User: Which surface of the target, a bacterial DUF5615 family PIN-like protein, does this antibody Fv cover?

Target sequence: MKLLFDQNISPRLVRRLADIYADSIHIREIGLRDADDSVIWDYAKLHDFTIVSKDSDFQQRSLLYGSPPKFIWLRVGN

Starting Fv: VH: QVQLVESGGGVVQPGRSLRLSCAASGFTFEDKNMHWVRQAPGKGLEWVAIIRNFAGIEYYADSVKGRFTISRDNSKNTLHLQMNSLRAEDTAIYYCARLGVKTSGPHVYGFLDVWGQGTTVTVSS VL: QSVLTQPPSVSEAPRQRVTISCSGSSSNIRNSGINWYQQFPGKAPKLLIYYNNKRPSGVSDRFSGSKSGTSASLAISGLQSEDEAYYYCAATKLPSLIPVFGGGTKLTVL

In silico complex, binder last:
């Protein structure tokens, strides 16, 4: 499983999870930091990533469109 | 002017250490993935290491893994390569290189768009 | 032994057209964008072509790139003596962002 980290995921968390999930990458590292959610969704689908984000926007897409891509919602402070 | 300038090369004996530096100017250094690429005398280009922007994730060529450490100091716009346990086969010109990235929709393209002039490392008895 | 294979050398007369080939596996060529670098003796490499056929600002339109199947090519038209250099093809693997280089081709202008 390889992870695509959304803009709101901290560099420390990226580093910690990248030790466990090889080939994981943050959208900022591949020039997608300003991309619309639809572009990020399509990139993850094209390259077989699981999206990791703190926001619910990708959960709504996952419920509507299904997998792929898979989505992990980090609910910090809940 | 976008520029990369390497320093720290020299002549050393096998088993010794050397630390290379690369000074970057003319761009937002912290936003860029950075590489070291080397070229042995009369040979082709060989990738050595990457340090990514943001989280600073590092990858190494198998030939240097465990001996070399790539690092960056974003506050000083510098890239480093710590080279330990040097061997004769590490003799090369070492280039600092910047990864350019362009996107077209969900497609991402990577290429080394800026190169330094290189610094020469010679490992000999 | 390079993952991307290039001829060691090519040569051609001035004003003519020359092509430099780059071949490899589907994972290295078919599914990857191919970049080309020019290197004069004693100088650093310079990006010449990115993503198969795109030229950076400042690169002459005499240089063109193409890709088909498991093969990529760099073409140089109107060949000039100052084109004499080494030429490297490369792919950047995703998601690691690691470049893979060809062995290089020495171009001689006769």
């Amino acid at each position: 499983m390889k992870l695509l980290f959304d803009q709101n995921i901290s560099p420390r968390l990226v580093r910690r999870l990248a030790d466990i999930y090889a080939d994981s990458i943050h959208i900022r590292e591949i020039g997608l930091r300003d991309a619309d959610d639809s572009v990020i969704w399509d990139y993850a689908k094209l390259h077989d990533f699981t999206i990791v984000s703190k926001d619910s926007d990708f959960q709504q897409r996952s419920l509507l469109y299904g997998s792929p891509p898979k989505f992990i919602w980090l609910r910090v402070g809940n | 002017q976008v520029q990369l300038v390497e320093s720290g090369g020299g002549v050393v004996q096998p088993g010794r250490s050397l630390r290379l530096s690369c000074a970057a100017s003319g761009f937002t250094f912290e936003d860029k993935n950075m590489h070291w690429v080397r070229q042995a005398p009369g040979k082709g280009l060989e990738w050595v290491a990457i340090i990514r922007n943001f989280a600073g994730i590092e990858y190494y060529a198998d030939s240097v893994k465990g001996r070399f450490t790539i690092s960056r100091d974003n506050s000083k716009n510098t890239l480093h390569l710590q080279m330990n346990s040097l061997r004769a086969e590490d003799t090369a010109i070492y280039y600092c290189a910047r990864l350019g990235v362009k996107t077209s929709g969900p497609h991402v393209y990577g290429f080394l768009d800026v190169w330094g002039q290189g610094t020469t490392v010679t490992v000999s008895s | 032994q390079s993952v991307l294979t290039q001829p060691p050398s090519v040569s051609e007369a001035p004003r003519q057209r020359v092509t430099i080939s780059c071949s490899g596996s589907s994972s290295n060529i078919r599914n990857s964008g191919i970049n080309w670098y020019q290197q004069f003796p004693g100088k650093a490499p310079k990006l010449l072509i990115y993503y198969n056929n795109k030229r950076p600002s400042g690169v002459s339109d005499r240089f063109s790139g193409s890709k088909s199947g498991t093969s990529a090519s760099l073409a140089i038209s109107g060949l000039q003596s100052e084109d004499e250099a080494y030429y490297y093809c490369a792919a950047t693997k995703l998601p690691s962002l690691i470049p893979v280089f060809g062995g290089g081709t020495k171009l001689t202008v006769l």

Model: It covers a patch running from target Pro11 and Arg15, across the strand around Ile25 and the helical Arg28, Glu29 and Ile30, to the helix bearing Asp42 and Tyr43. All structures and effects here are predicted, with no measured binding data behind them. Numbering is sequential along each chain. Antibody residues are marked heavy or light, and the rest belong to the target.

User: What happens with heavy E30V, D31T and T103V?

Model: Heavy Glu30 has no steady contact, heavy Asp31 forms a salt bridge with Arg28, and heavy Thr103 rests against Leu32. The mutant is expected to reduce affinity sharply, so the starting design remains the parent sequence. No reliable complex emerges. Losing the charge pair may contribute, but that substitution is not isolated.

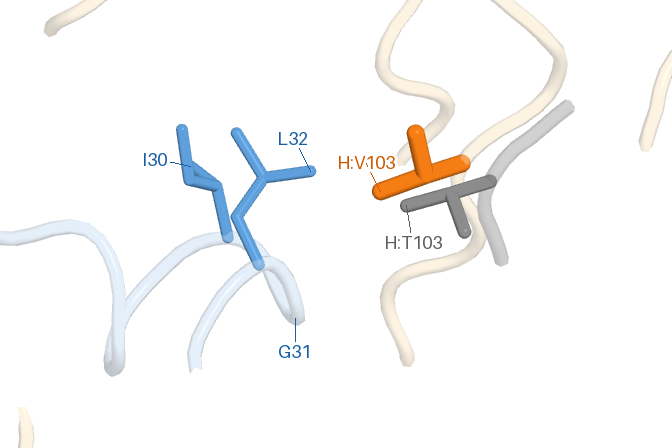
Heavy T103V is shown with the old side chain gray, the new one orange, and target Ile30, Gly31 and Leu32 blue. Here and below, any dashes link polar atoms that lie close in one sampled model; the text counts only contacts that most of the models share.

User: What about heavy F54Y, V101Y and P106Y with light S96T?

Model: Heavy Phe54 lies among Ser10, Pro11, His26 and Arg28, heavy Val101 touches Ile30, and heavy Pro106 meets Asp42 and Tyr43. Light Ser96 has no steady partner. This set is expected to enhance affinity and becomes the parent sequence. Heavy Tyr54 keeps the ring contacts and adds hydrogen bonds to His26 and the Ile9 backbone. Heavy Tyr101 hydrogen-bonds to the Glu29 backbone, and heavy Tyr106 also reaches Val39 and Leu46. Any of these could help, since tyrosine offers both a broad face and a hydroxyl.

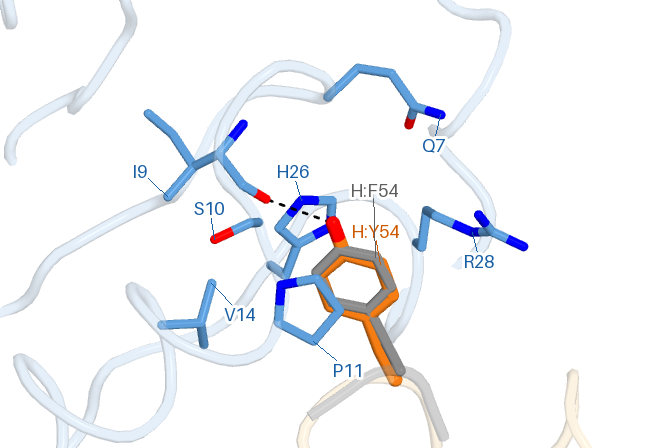
Heavy F54Y is shown among target Ile9, Ser10, Pro11, His26 and Arg28.

User: And heavy I57P and G105R with light L97I?

Model: Heavy Ile57 touches Ala18, heavy Gly105 grazes Val39, and light Leu97 lies against Ile25 and Glu29. Greatly reduced affinity is expected, and the binding arrangement is uncertain. Adding proline or removing glycine could distort the loops.

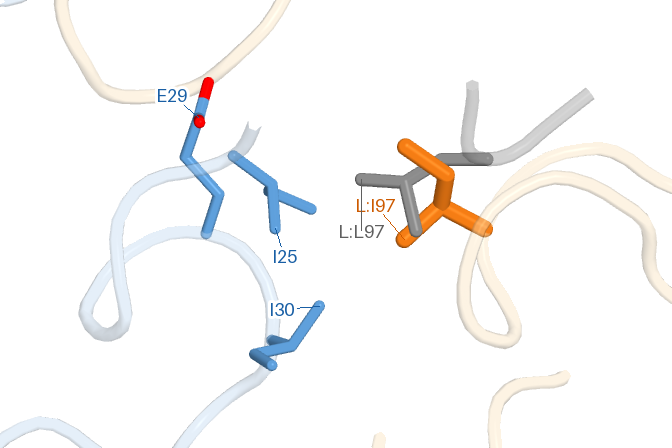
Light L97I appears beside target Ile25, Glu29 and Ile30.

User: How do heavy Y59Q and Y101I with light P95A fare?

Model: Heavy Tyr59 lacks a steady contact, heavy Tyr101 engages Glu29 and Ile30, and light Pro95 meets Lys2, Asp23 and Phe49. They are expected to reduce affinity. Heavy Ile101 keeps only Ile30, and heavy Asp31 loses a salt bridge to Arg33. These losses may outweigh a new backbone hydrogen bond between light Ala95 and Ser24.

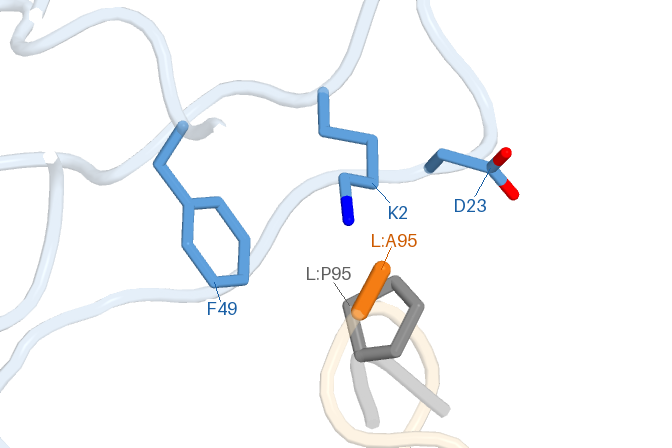
Light P95A is drawn with target Lys2, Asp23 and Phe49.

User: What do heavy Y54E and Y59L do?

Model: Heavy Tyr54 occupies the site by Pro11 and His26, while heavy Tyr59 has no lasting partner. Affinity is expected to drop steeply, with no dependable pose. Glutamate probably cannot replace the ring's packing, even with Arg28 nearby.

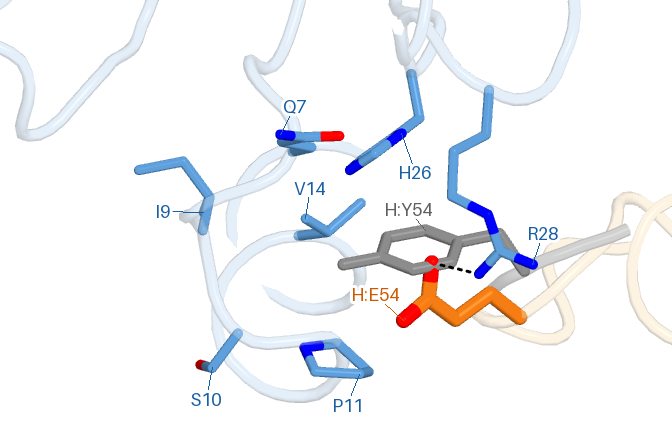
Heavy Y54E is shown near target Pro11, His26 and Arg28.

User: And heavy Y54P with G56F?

Model: Heavy Tyr54 hydrogen-bonds to Ile9 and His26, and the heavy Gly56 backbone to Arg15. This pair is expected to reduce affinity greatly. The complex is unresolved, but both substitutions restrict the backbone and may reshape CDR-H2.

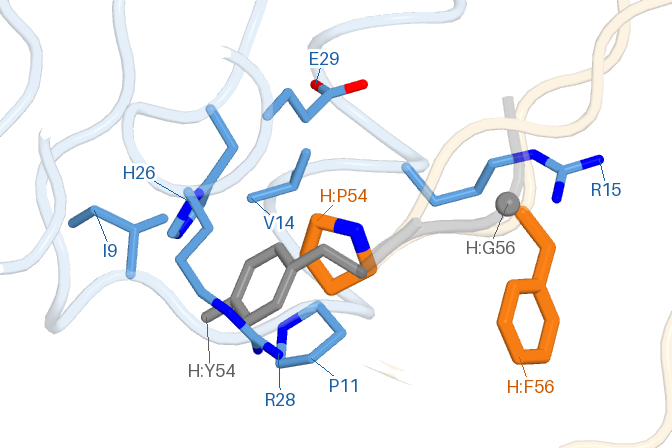
Heavy Y54P and G56F appear with target Pro11, Arg15 and His26.

User: What about heavy Y59R with light L94W?

Model: Heavy Tyr59 makes no stable contact, and light Leu94 leans on His47. A large reduction in affinity is expected. With no trustworthy pose, contacts cannot explain it.

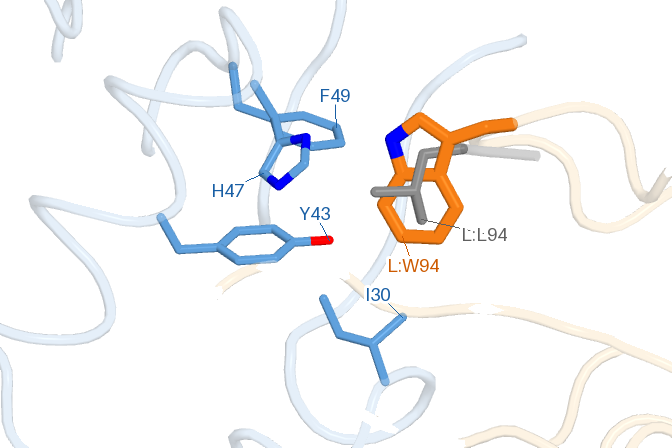
Light L94W is drawn beside target Tyr43, His47 and Phe49.

User: How about heavy N53Q and E58W?

Model: Heavy Asn53 sits against Glu29, whereas heavy Glu58 has no regular partner. The mutant is expected to reduce affinity markedly. It cannot be placed reliably, and the cause is unclear.

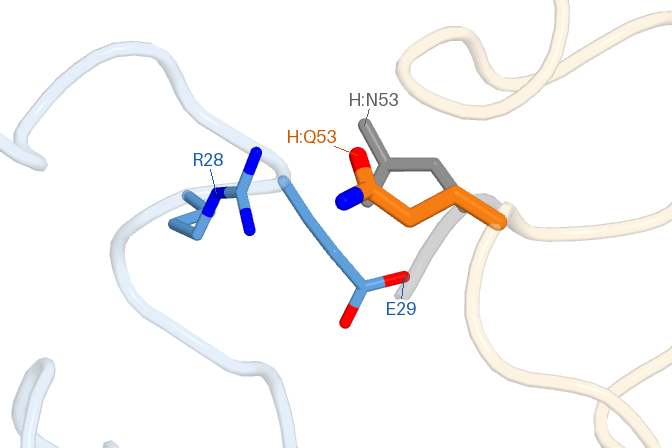
Heavy N53Q is shown by target Arg28 and Glu29.

User: What follows from heavy N53D, A55I, I57Q and Y106R?

Model: Heavy Asn53 touches Glu29, heavy Ala55 fits against Pro11 and Val14, heavy Ile57 meets Ala18, and heavy Tyr106 covers the Tyr43 helix. Expected affinity falls far below that of the parent sequence. No clear pose results, though aspartate might repel Glu29 and isoleucine might crowd alanine's site.

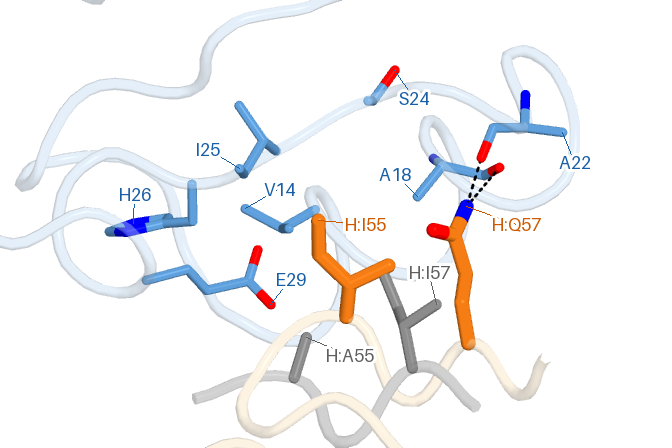
Heavy A55I and I57Q appear near target Val14, Ala18 and Ser24.

User: And heavy N53L, Y54F, Y101V and Y106G?

Model: Heavy Asn53 and Tyr101 contact Glu29, heavy Tyr54 bonds to Ile9 and His26, and heavy Tyr106 reaches from Val39 to Leu46. Together the substitutions are expected to reduce affinity severely. The geometry is uncertain. Heavy Phe54 and Val101 are accommodated in the starting design, so suspicion falls more on heavy Leu53 or Gly106.

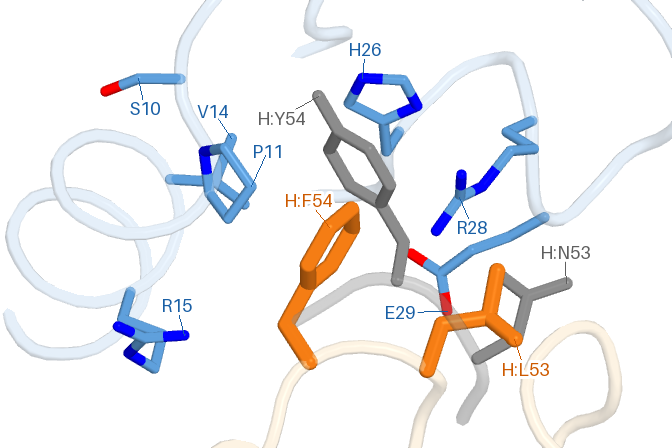
Heavy Y54F and N53L are drawn with target Pro11, His26 and Glu29.

User: What about heavy N33G, N53R, G56H and Y101W?

Model: Heavy Asn33, Asn53 and Tyr101 all engage Glu29, and heavy Gly56 bonds to Arg15. Much weaker binding is expected, without a credible pose. Changing three partners of Glu29 at once may dismantle that site.

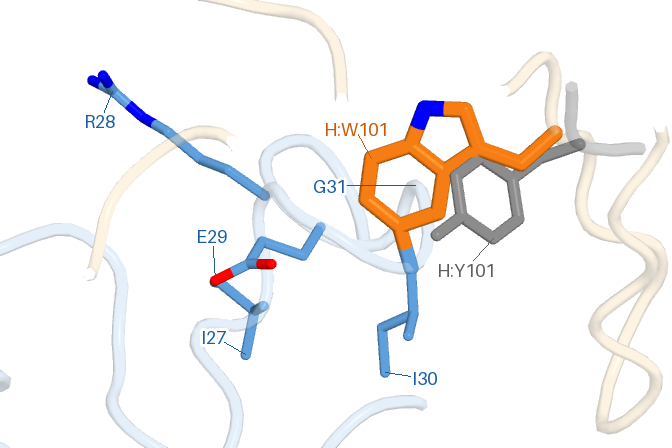
Heavy Y101W is shown beside target Glu29, Ile30 and Gly31.

User: How do heavy Y54K and A55K behave?

Model: Heavy Tyr54 and Ala55 both press against Pro11. The lysines are expected to reduce affinity substantially. Their placement is unreliable, but positive charges near Arg15 and Arg28 are plausibly unfavorable.

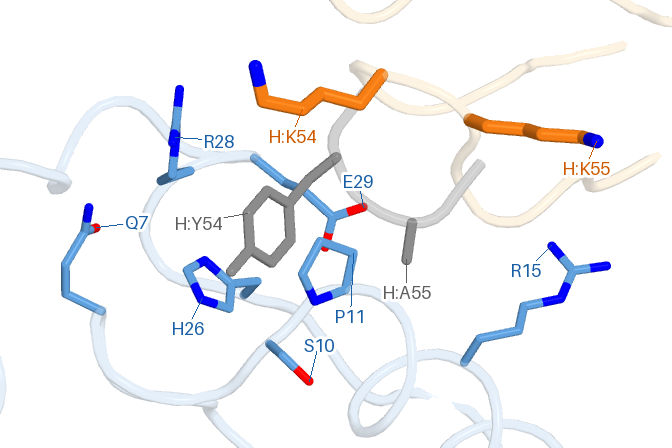
Heavy Y54K and A55K are laid onto the parent's pose near target Pro11, Arg15 and Arg28.

User: And heavy N53D, Y54H, G56I and T103P?

Model: Heavy Asn53 meets Glu29, heavy Tyr54 the His26 site, and heavy Gly56 Arg15, while heavy Thr103 brushes Gly31 and Leu32. The expected loss of affinity is large. No convincing complex forms, perhaps because three CDR-H2 contacts change together.

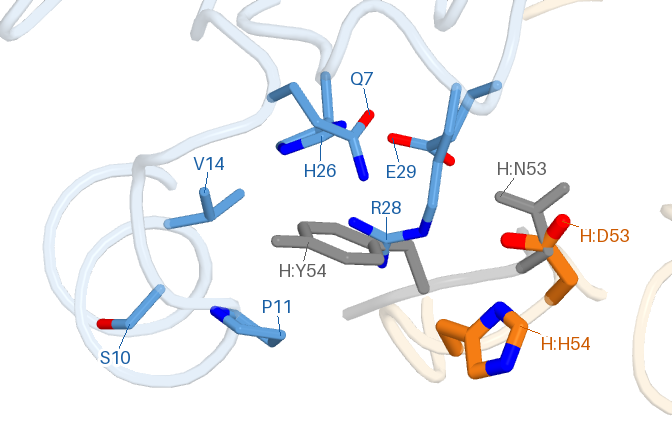
Heavy Y54H and N53D appear with target His26, Arg28 and Glu29.

User: What of heavy A55L and Y101D with light P95I?

Model: Heavy Ala55 touches Pro11 and Val14, heavy Tyr101 touches Glu29 and Ile30, and light Pro95 touches Lys2, Asp23 and Phe49. This mutant is expected to reduce affinity strongly. Its pose is undetermined, so crowding by leucine and repulsion between aspartate and Glu29 are only possibilities.

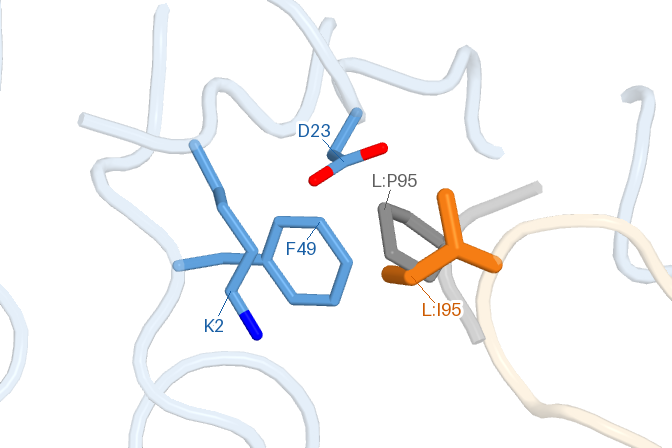
Light P95I is shown against target Lys2, Asp23 and Phe49.

User: What happens with heavy K32Y, Y101V and Y106P?

Model: Heavy Lys32 has no steady contact, heavy Tyr101 bonds to Glu29, and heavy Tyr106 lies along the Tyr43 helix. Enhanced affinity is expected, making this the parent sequence. Heavy Tyr32 finds no firm partner, heavy Val101 only skims Ile30 and Gly31, and heavy Pro106 keeps Asp42 and Tyr43. Those thinner contacts do not explain the gain. Neighbors may settle better, as heavy Ala55 gains a backbone hydrogen bond to Glu29, heavy Thr103 meets Leu32, and heavy Val108 meets Ile30.

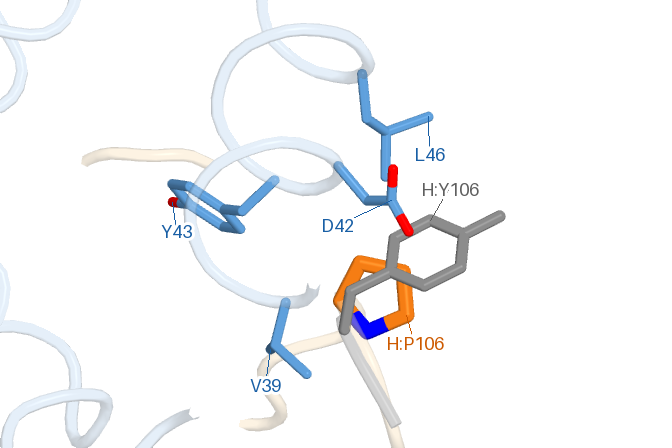
Heavy Y106P is drawn with target Val39, Asp42, Tyr43 and Leu46.

User: And heavy P106Y with G110L?

Model: Heavy Pro106 touches Asp42 and Tyr43, and heavy Gly110 has no stable contact. The pair is expected to enhance affinity and is carried into the parent sequence. Heavy Tyr106 adds Val39 and Leu46, while heavy Leu110 and Val101 close against Ile30. Burying more nonpolar surface is a likely reason, though neither substitution can be credited alone.

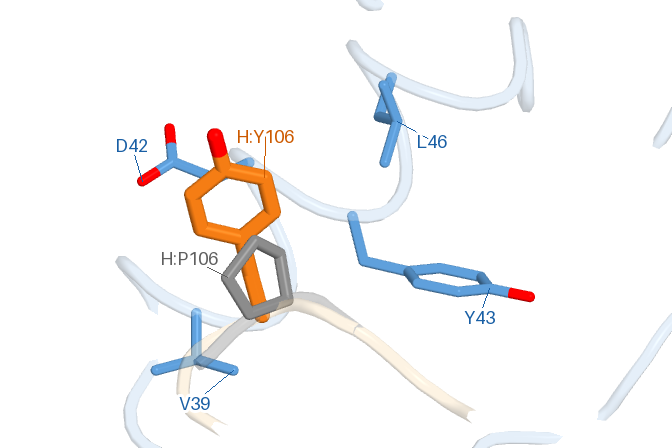
Heavy P106Y appears beside target Val39, Asp42, Tyr43 and Leu46.

User: How about heavy Y32K and Y106P with light L94F and T96S?

Model: Heavy Tyr32 lacks a steady partner, heavy Tyr106 covers the Tyr43 helix, light Leu94 contacts His47, and light Thr96 grazes Asp23. Affinity is expected to fall sharply. Heavy Pro106 gives up Val39 and Leu46, light Phe94 merely brushes Tyr43, and light Pro95 loses Lys2 and Ser24. Because heavy Pro106 also occurs in an improved mutant, disturbance of CDR-L3 may matter here.

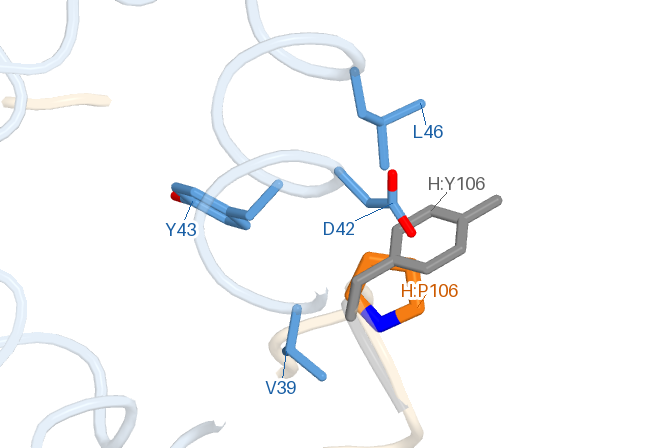
Heavy Y106P is shown facing target Val39, Asp42, Tyr43 and Leu46.

User: What about heavy N33H, Y54M and Y106M with light L97Y?

Model: Heavy Asn33 bonds to the Glu29 backbone, heavy Tyr54 to Ile9 and His26, and heavy Tyr106 spans the Tyr43 helix. Light Leu97 skims Ile25, Glu29 and Ile30. The mutant is expected to reduce affinity greatly. Heavy His33 keeps the bond and light Tyr97 sits closer, but heavy Met54 loses the hydrogen bonds and heavy Met106 retains only Asp42. Flexible methionines seem poor replacements for these rings.

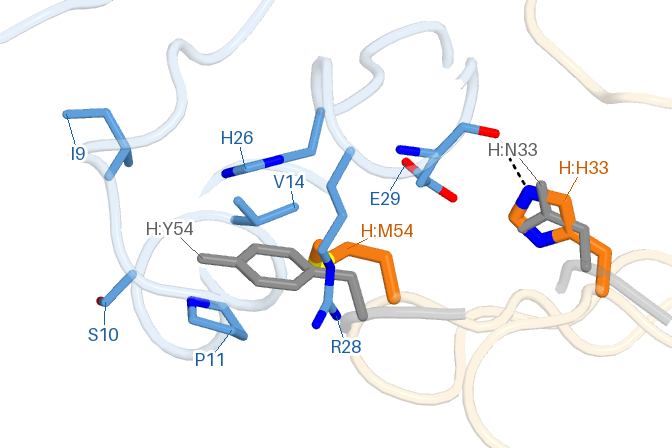
Heavy Y54M and N33H are drawn with target Ile9, Pro11, His26 and Glu29.

User: Which design comes out best overall?

Model: It is the one carrying heavy K32Y, F54Y, P106Y and G110L with light S96T. Its interface is confidently modelled, and its expected affinity is far above that of the starting design.

Final Fv: VH: QVQLVESGGGVVQPGRSLRLSCAASGFTFEDYNMHWVRQAPGKGLEWVAIIRNYAGIEYYADSVKGRFTISRDNSKNTLHLQMNSLRAEDTAIYYCARLGVKTSGYHVYLFLDVWGQGTTVTVSS VL: QSVLTQPPSVSEAPRQRVTISCSGSSSNIRNSGINWYQQFPGKAPKLLIYYNNKRPSGVSDRFSGSKSGTSASLAISGLQSEDEAYYYCAATKLPTLIPVFGGGTKLTVL

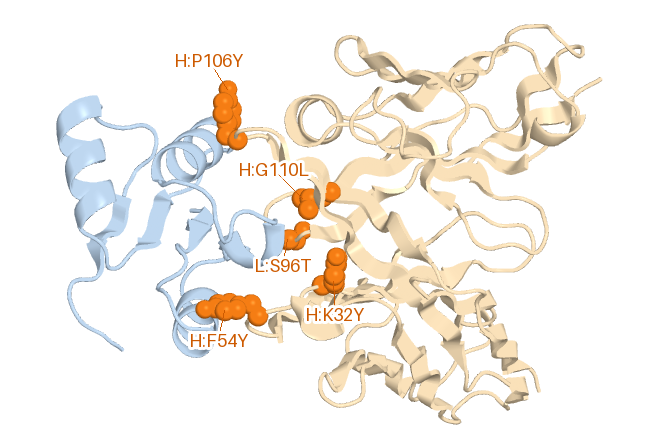
The whole final complex shows the target pale blue, the binder pale orange, and side chains that differ from the start as orange spheres.

User: What does this target want from a binder?

Model: The predictions favor tyrosine at heavy 54, with its ring against Pro11 and hydrogen bonds to Ile9 and His26, beside a small heavy Ala55. They favor complementary charges, heavy Asp31 for Arg28 and heavy Arg52 for Glu29, with heavy Asn33 and Asn53 also around Glu29. Ile30 suits the aliphatic heavy Val101, Val108 and Leu110. Heavy Tyr106 covers the Tyr43 helix, although proline is tolerated in some backgrounds. Light Leu94 holds His47, and light Pro95 covers the Ile25 strand and Phe49.

The predictions disfavor mutants that replace heavy Tyr54 or Asn53, enlarge heavy Ala55 or Gly56, put charges on the nonpolar contacts, or place an aromatic ring at light 94. Every mutant combines substitutions, so these preferences for single positions remain inferences.